Researcher: The target is a PqqD family protein from Dermacoccus. Its site spans helices, strands and adjoining loops, and the binder is a nanobody, numbered sequentially along its chain.

Target: MTWRIPGDVAVTYDETHERFWALRVGSREPHGLSVHGYVIWQAADGAASTEQVADRIAGEHEVDVTAVRCDVEAFVPHLLDVRLLDEVTA

Starting nanobody: EVQLVESGGGLVQPGRSLTLSCAASGSIFRSSFMGWYRQAPGKQRELVAAILRDFLRYADSVKGRFTISRDNAKNSIYLQMNSLRPEDTALYYCARLVLFRGSGRYWGQGTQVTVSS

Folding the sequences together gives this model.
């Protein structure tokens, strides 16, 4: 099982509020993402676990994985719940 | 210490092109939220173009004329400015948002672009 960002999501950035807005086709309204949340979302594409997502972020940002683990573990379930991530079976 | 160094500004005639460069010092560049902003006299600084991984954002006034790009090997972003107009005259700044490491936005010194006949 892996996670994938759906191909039918439109993304824009509101520079005034420093926030991304993501709208999946069929959703009633866009979902707001902080820049941190956007990075977690992008790092989750193709990942198989929150550990893998956290490892990707830690490597890319040169930080200890413990600095990001809790945020990733808290945020990935939300992304699945609002359907900005899909589960894909191998 | 994060440093951003812009270059490539100048005085050009309307309709001509310029390429701005921004070299970033420091750590991981690929995952940084980078962008070009500009400030004309008496105006607020405004976003021109931004890049984060595969995401691109352009101000409506520059769409189709300007292109932002990134060279991760050189820790640099670029702004290709085509079909320049007098209203593009401004001080152009490179900006970087650093994440996960004591977050902060960092600015370069700016490079002047003047479009005049």
């Amino acid at each position: 099982m892996t996670w994938r960002i759906p191909g039918d999501v439109a993304v824009t950035y509101d520079e005034t509020h420093e926030r991304f807005w993501a709208l999946r086709v069929g959703s009633r309204e866009p979902h707001g993402l902080s820049v941190h949340g956007y990075v977690i979302w992008q790092a989750a594409d193709g990942a198989a676990s929150t550990e893998q997502v956290a490892d990707r972020i830690a490597g890319e940002h040169e930080v200890d994985v413990t600095a990001v683990r809790c945020d990733v573990e808290a945020f990935v379930p939300h992304l699945l719940d609002v359907r900005l991530l899909d589960e894909v079976t191998a | 210490e994060v440093q951003l160094v812009e270059s490539g500004g100048g005085l050009v005639q309307p309709g001509r092109s310029l390429t701005l460069s921004c070299a970033a010092s420091g750590s991981i560049f690929r995952s940084s939220f980078m962008g070009w902003y500009r400030q004309a006299p008496g105006k607020q600084r405004e976003l021109v173009a931004a890049i984060l991984r595969d995401f691109l954002r352009y101000a409506d006034s520059v769409k189709g004329r300007f292109t932002i790009s990134r060279d991760n090997a050189k820790n640099s972003i670029y702004l290709q400015m085509n079909s320049l107009r007098p209203e593009d005259t401004a001080l152009y700044y490179c900006a970087r948002l650093v994440l996960f490491r004591g977050s902060g936005r960092y600015w370069g010194q700016g490079t002047q672009v003047t479009v005049s006949s």

Modeller: None of these binders has been made or tested, so every structure and binding outcome is a prediction.

Researcher: Does the nanobody gain or lose affinity with Phe33 to Tyr, in CDR1?

Modeller: It loses much of its predicted affinity. Phe33 rests against the target's Tyr13, Phe20 and Val35, whereas the mutant cannot be placed reliably. An added hydroxyl may suit this largely nonpolar patch poorly.

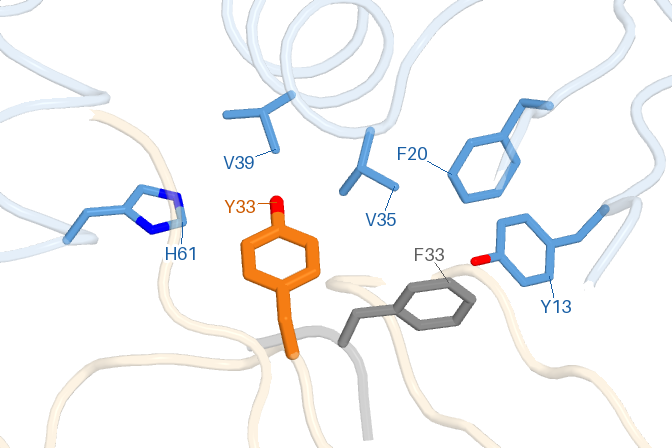
Phe33 to Tyr, with the old side chain gray, the new one orange, and target residues including Tyr13, Phe20 and Val35 blue. Here and below, any dashes link polar atoms that lie close in one sampled model; the discussion ignores those that don't recur across predictions.

Researcher: Would Ile28 to Ala, also in CDR1, be worth keeping?

Modeller: Yes, predicted binding improves greatly, making this the current lead. Ile28 touches the target's Glu60 and Glu62; Ala28 touches His61 and Glu62 and adds a backbone hydrogen bond to Glu62. The smaller side chain may let the loop settle closer, although binder Arg101 loses its salt bridge.

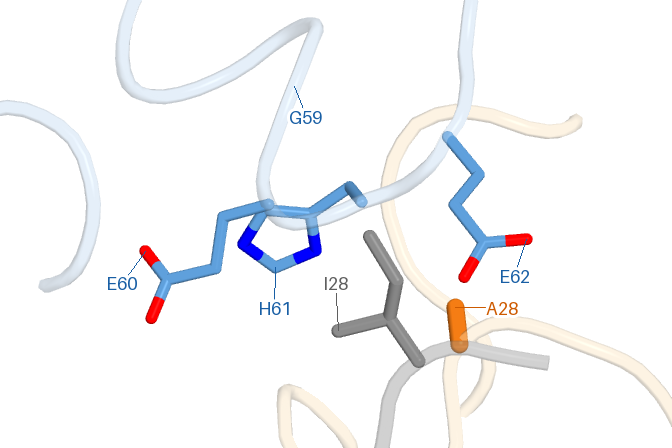
Ile28 to Ala beside target Glu60, His61 and Glu62.

Researcher: In which direction do Leu99 to Asn, Phe100 to Ser and Arg101 to Asn push binding?

Modeller: Sharply downward in the prediction. These CDR3 residues cover target Val35, His36, Val39, Ile57, His61, Val63 and Val68, and the mutant has no dependable pose. Small polar replacements probably forfeit hydrophobic packing, though no single edit can be blamed.

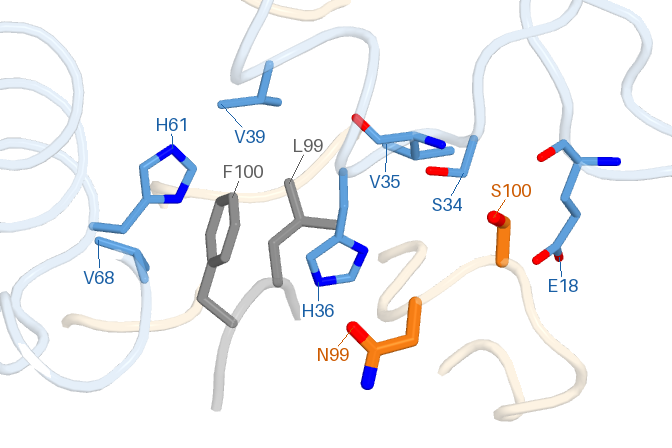
Leu99 to Asn and Phe100 to Ser, overlaid on the earlier pose, near target Val35, His36 and Val39.

Researcher: Could Leu52 to Ile, in CDR2, cost some grip?

Modeller: Yes, the modelled grip loosens greatly. Leu52 lies against target Phe20 and Tyr38; Ile52 keeps Phe20 but trades Tyr38 for Tyr13, which binder Phe33 stops touching. Branching nearer the backbone may disturb packing among these particular neighbours.

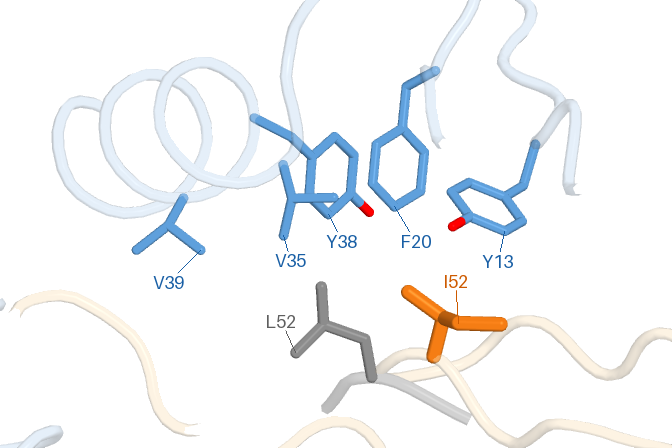
Leu52 to Ile among target Tyr13, Phe20 and Tyr38.

Researcher: Does the mutant with Phe55 to Glu, in CDR2, hold on more tightly?

Modeller: Seemingly not; its predicted grip is far looser. Phe55 covers the target's strand residues Val11, Thr12, Tyr13 and Phe20, and no trustworthy pose emerges with glutamate. Burying a charge in place of that ring is probably costly.

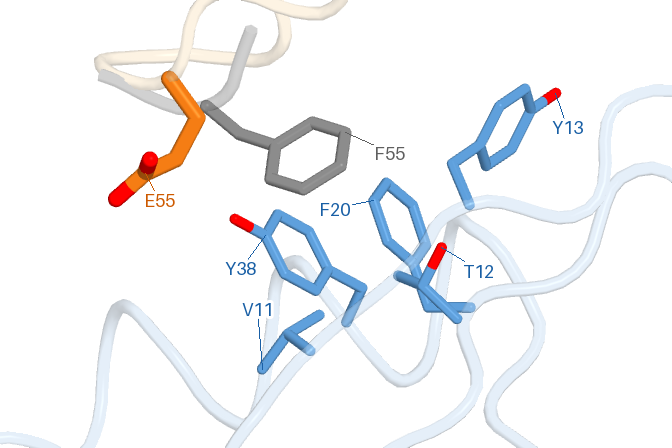
Phe55 to Glu by target Val11, Thr12, Tyr13 and Phe20.

Researcher: Does Ser31 to Gln, in CDR1, gain or lose affinity?

Modeller: It loses computed affinity heavily. Ser31 hydrogen-bonds to target His61 and the backbone of Glu60, while Gln31 merely touches Glu60. Glutamine seems too long to make those close bonds.

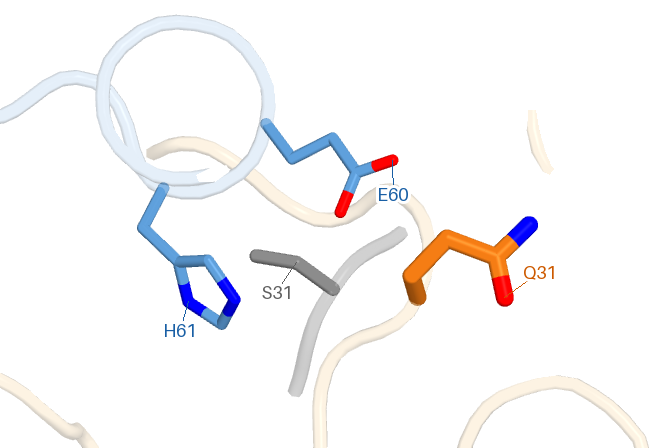
Ser31 to Gln beside target Glu60 and His61.

Researcher: Would Leu52 to Ile together with Phe55 to Glu be worth adopting?

Modeller: No, predicted binding declines steeply, as with each alone. The original pair shares target Phe20, and the mutant has no convincing placement, so neither edit appears to rescue the other.

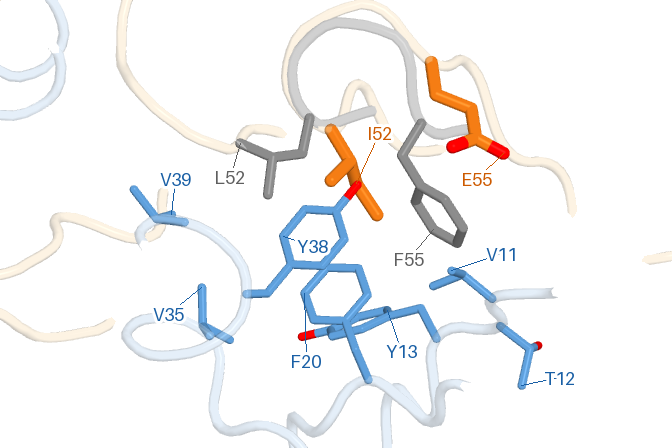
Leu52 to Ile and Phe55 to Glu near target Tyr13, Phe20 and Tyr38.

Researcher: Which way do Ala28 to Ile and Phe55 to Glu move binding?

Modeller: Far downward, by prediction. The pose is uncertain, but the edits remove both the helpful alanine beside target Glu62 and the ring covering the strands.

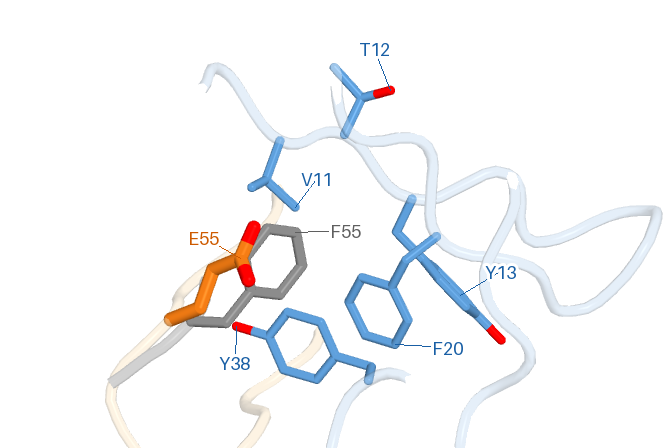
Phe55 to Glu, overlaid on the earlier pose, near target Val11, Tyr13 and Phe20.

Researcher: Could Ser32 to Asp, in CDR1, and Arg57 to Tyr, in CDR2, weaken the grip?

Modeller: No, the predicted grip tightens, and both edits join Ala28 in the current lead. Arg57 forms a salt bridge with target Glu15 and hydrogen-bonds to the backbone of Tyr13. Tyr57 lies against both and hydrogen-bonds to Glu15. Binder position 32 goes from no steady contact to grazing target His61. That suggests the tyrosine matters more, but neither edit appears alone.

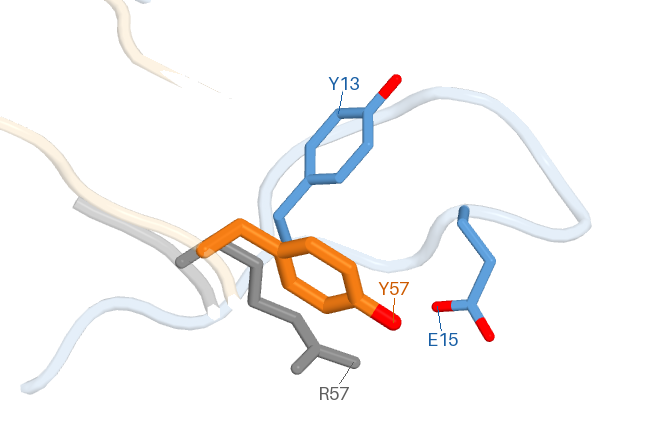
Arg57 to Tyr beside target Tyr13 and Glu15.

Researcher: Does this lead hold on more tightly with Ala28 to Ile and Phe55 to Glu?

Modeller: Seemingly not; the modelled grip loosens greatly. Ile28 loses target His61, and Glu55 leaves the strands to hydrogen-bond with target Tyr38. The pose shifts, and binder Tyr57 and Phe100 lose hydrogen bonds too.

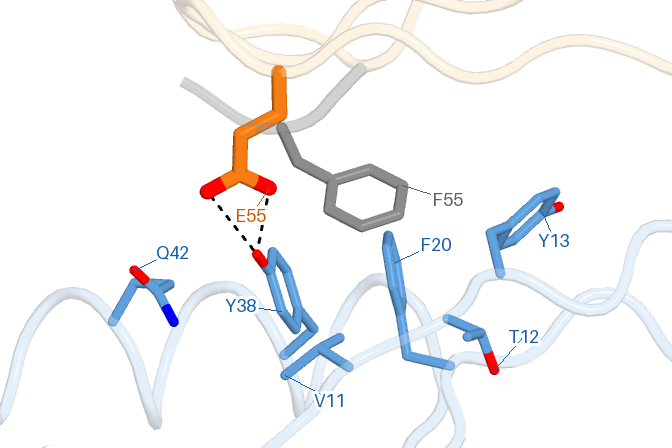
Phe55 to Glu near target Tyr13, Phe20 and Tyr38.

Researcher: Is affinity gained or lost with Asp32 to Glu, Arg53 to Glu and Phe55 to Tyr?

Modeller: Much predicted affinity is lost. Arg53, in CDR2, forms a salt bridge with target Glu60, so reversing its charge may cause repulsion, while Tyr55 adds a hydroxyl to the ring covering the strands. With combined edits and no reliable pose, the cause stays open.

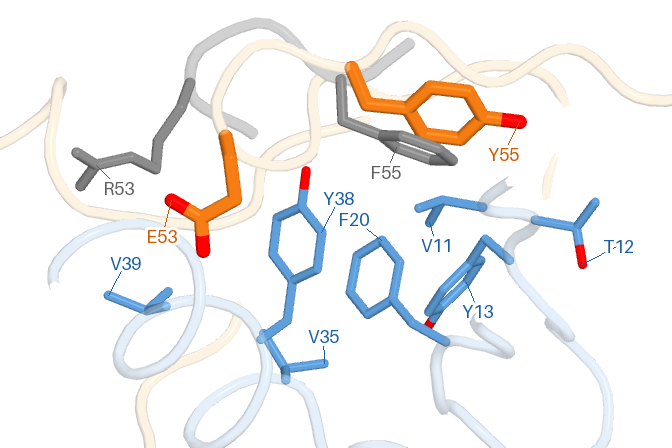
Arg53 to Glu and Phe55 to Tyr, overlaid on the earlier pose, near target Tyr13, Phe20 and Tyr38.

Researcher: Would Ala28 to Lys, Phe33 to Tyr and Tyr57 to Ile be worth keeping?

Modeller: No, computed binding declines sharply. Lys28 keeps target Glu62 but loses His61, Tyr33 leaves Val35 and only brushes Tyr13, and Ile57 gives up Glu15. Each loss could contribute.

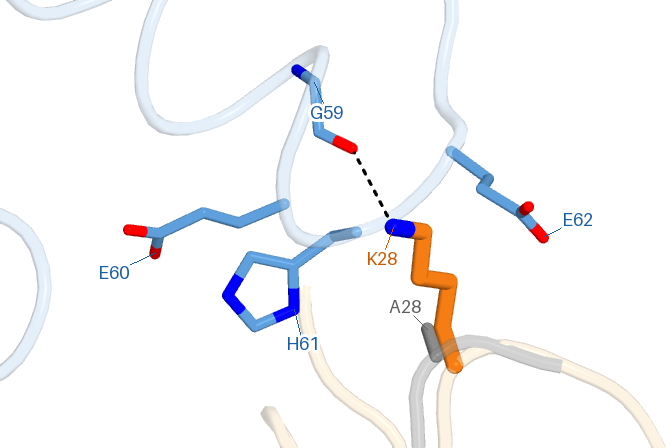
Ala28 to Lys beside target Glu60, His61 and Glu62.

Researcher: In which direction do Ser31 to Thr and Phe33 to Tyr push binding?

Modeller: Steeply downward in the model. Thr31 preserves serine's contacts and adds a hydrogen bond to target His61. Tyr33 hydrogen-bonds to target Tyr13 but loses Val35. Given its result alone, the tyrosine is the likelier cause.

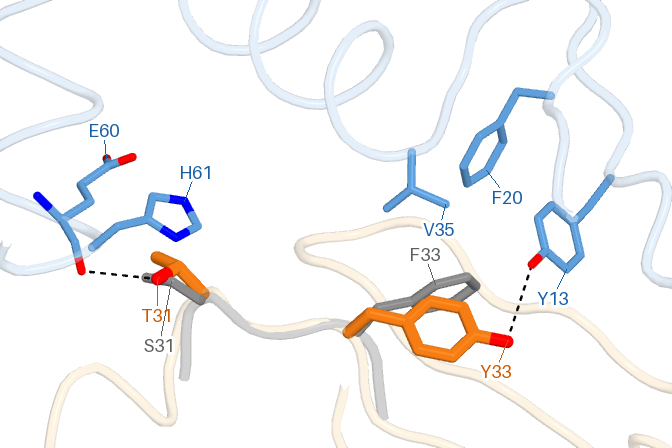
Ser31 to Thr and Phe33 to Tyr near target Tyr13, Val35, Glu60 and His61.

Researcher: Could Ala28 to Ile, Leu52 to Ile and Arg53 to Tyr cost some grip?

Modeller: No, the predicted grip tightens, and this becomes the current lead. Tyr53 exchanges the salt bridge to target Glu60 for packing against the helical Tyr38 and Gln42. Ile52 retains target Phe20 and, this time, Tyr38. Ile28 makes no steady contact, but binder Phe29 reaches target Glu60, and binder Ser31 hydrogen-bonds to Glu60 and His61. Both isoleucines fare badly in earlier single comparisons, so Tyr53 may compensate, though the background also differs.

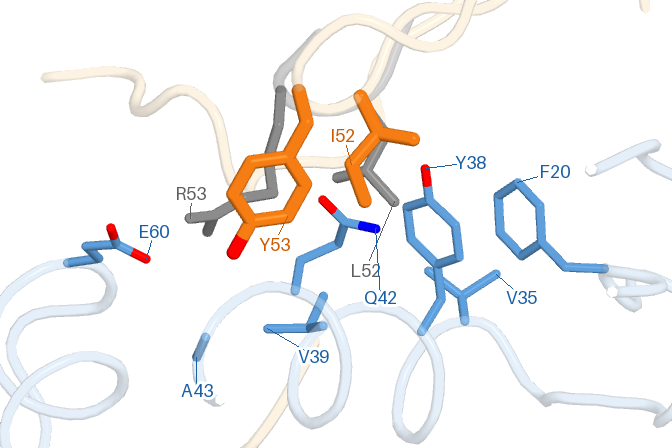
Leu52 to Ile and Arg53 to Tyr near target Phe20, Tyr38 and Gln42.

Researcher: Does the mutant with Phe29 to Ser, Tyr53 to Asp and Phe55 to Glu hold more tightly?

Modeller: Seemingly not; its expected grip is far weaker. It has no credible pose and lacks the rings that meet target Glu60, Tyr38 and the strands. Extra negative charge may also suit this acidic site poorly.

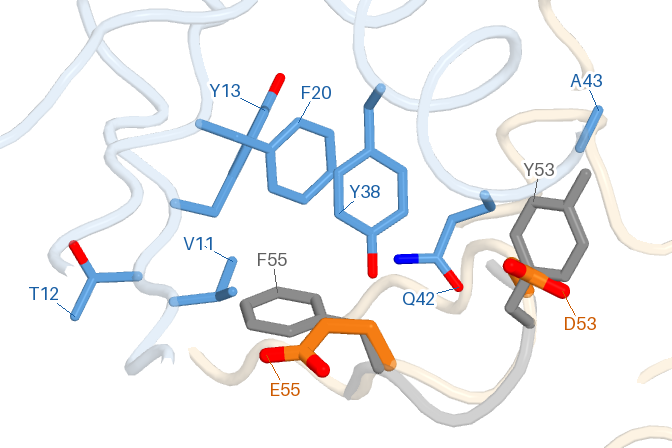
Tyr53 to Asp and Phe55 to Glu, overlaid on the earlier pose, near target Phe20, Tyr38 and Gln42.

Researcher: Do Phe29 to Asn and Tyr53 to Asn gain or lose affinity?

Modeller: They lose predicted affinity. Asn29 hydrogen-bonds to the backbone of target Glu60, and Asn53 to Gln42, but position 53 no longer touches target Tyr38. The new bonds apparently do not repay the lost aromatic packing.

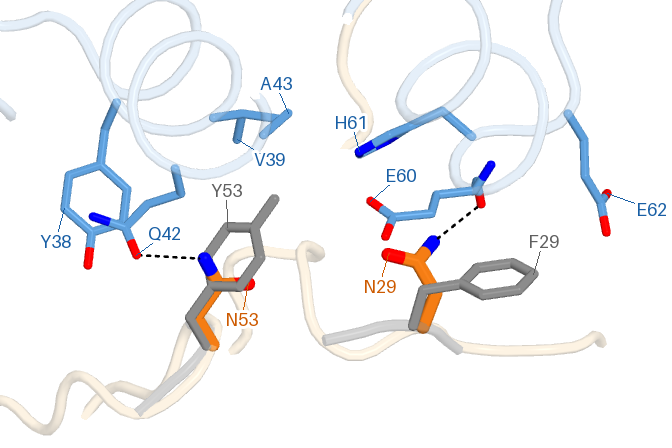
Phe29 to Asn and Tyr53 to Asn near target Tyr38, Gln42 and Glu60.

Researcher: Which design ranks best overall?

Modeller: The current lead, predicted to bind far better than the start. It carries Ser32 to Asp, Leu52 to Ile, Arg53 to Tyr and Arg57 to Tyr, with position 28 back to isoleucine.

Final nanobody: EVQLVESGGGLVQPGRSLTLSCAASGSIFRSDFMGWYRQAPGKQRELVAAIIYDFLYYADSVKGRFTISRDNAKNSIYLQMNSLRPEDTALYYCARLVLFRGSGRYWGQGTQVTVSS

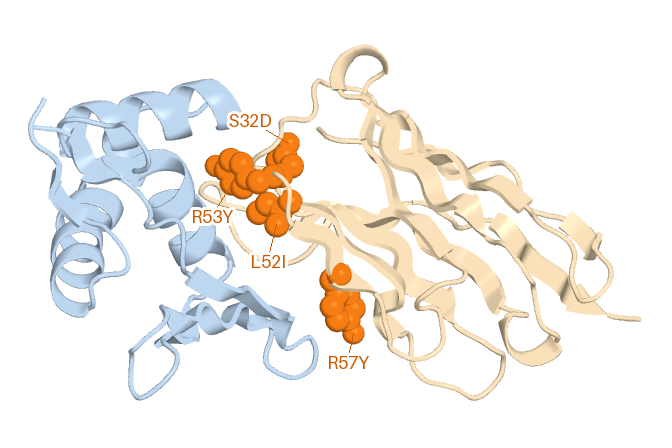
The final complex, with the target pale blue, the binder pale orange and side chains that differ from the start as orange spheres.

Researcher: What does this target want from a binder?

Modeller: The predictions favor phenylalanines at binder positions 33 and 55, over target Tyr13 and Phe20, and hydrophobic Leu99 and Phe100 against the target's helices. They favor a short hydrogen-bonding serine at 31. Within combined edits, they also favor tyrosine at 53, against target Tyr38 and Gln42, and at 57, against Tyr13 and Glu15. The aliphatic choices at 28 and 52 need judging alongside their neighbours.

They disfavor tyrosine at 33, glutamate at 55, glutamine at 31, and exchanging large packing side chains for small polar ones, even when new hydrogen bonds form.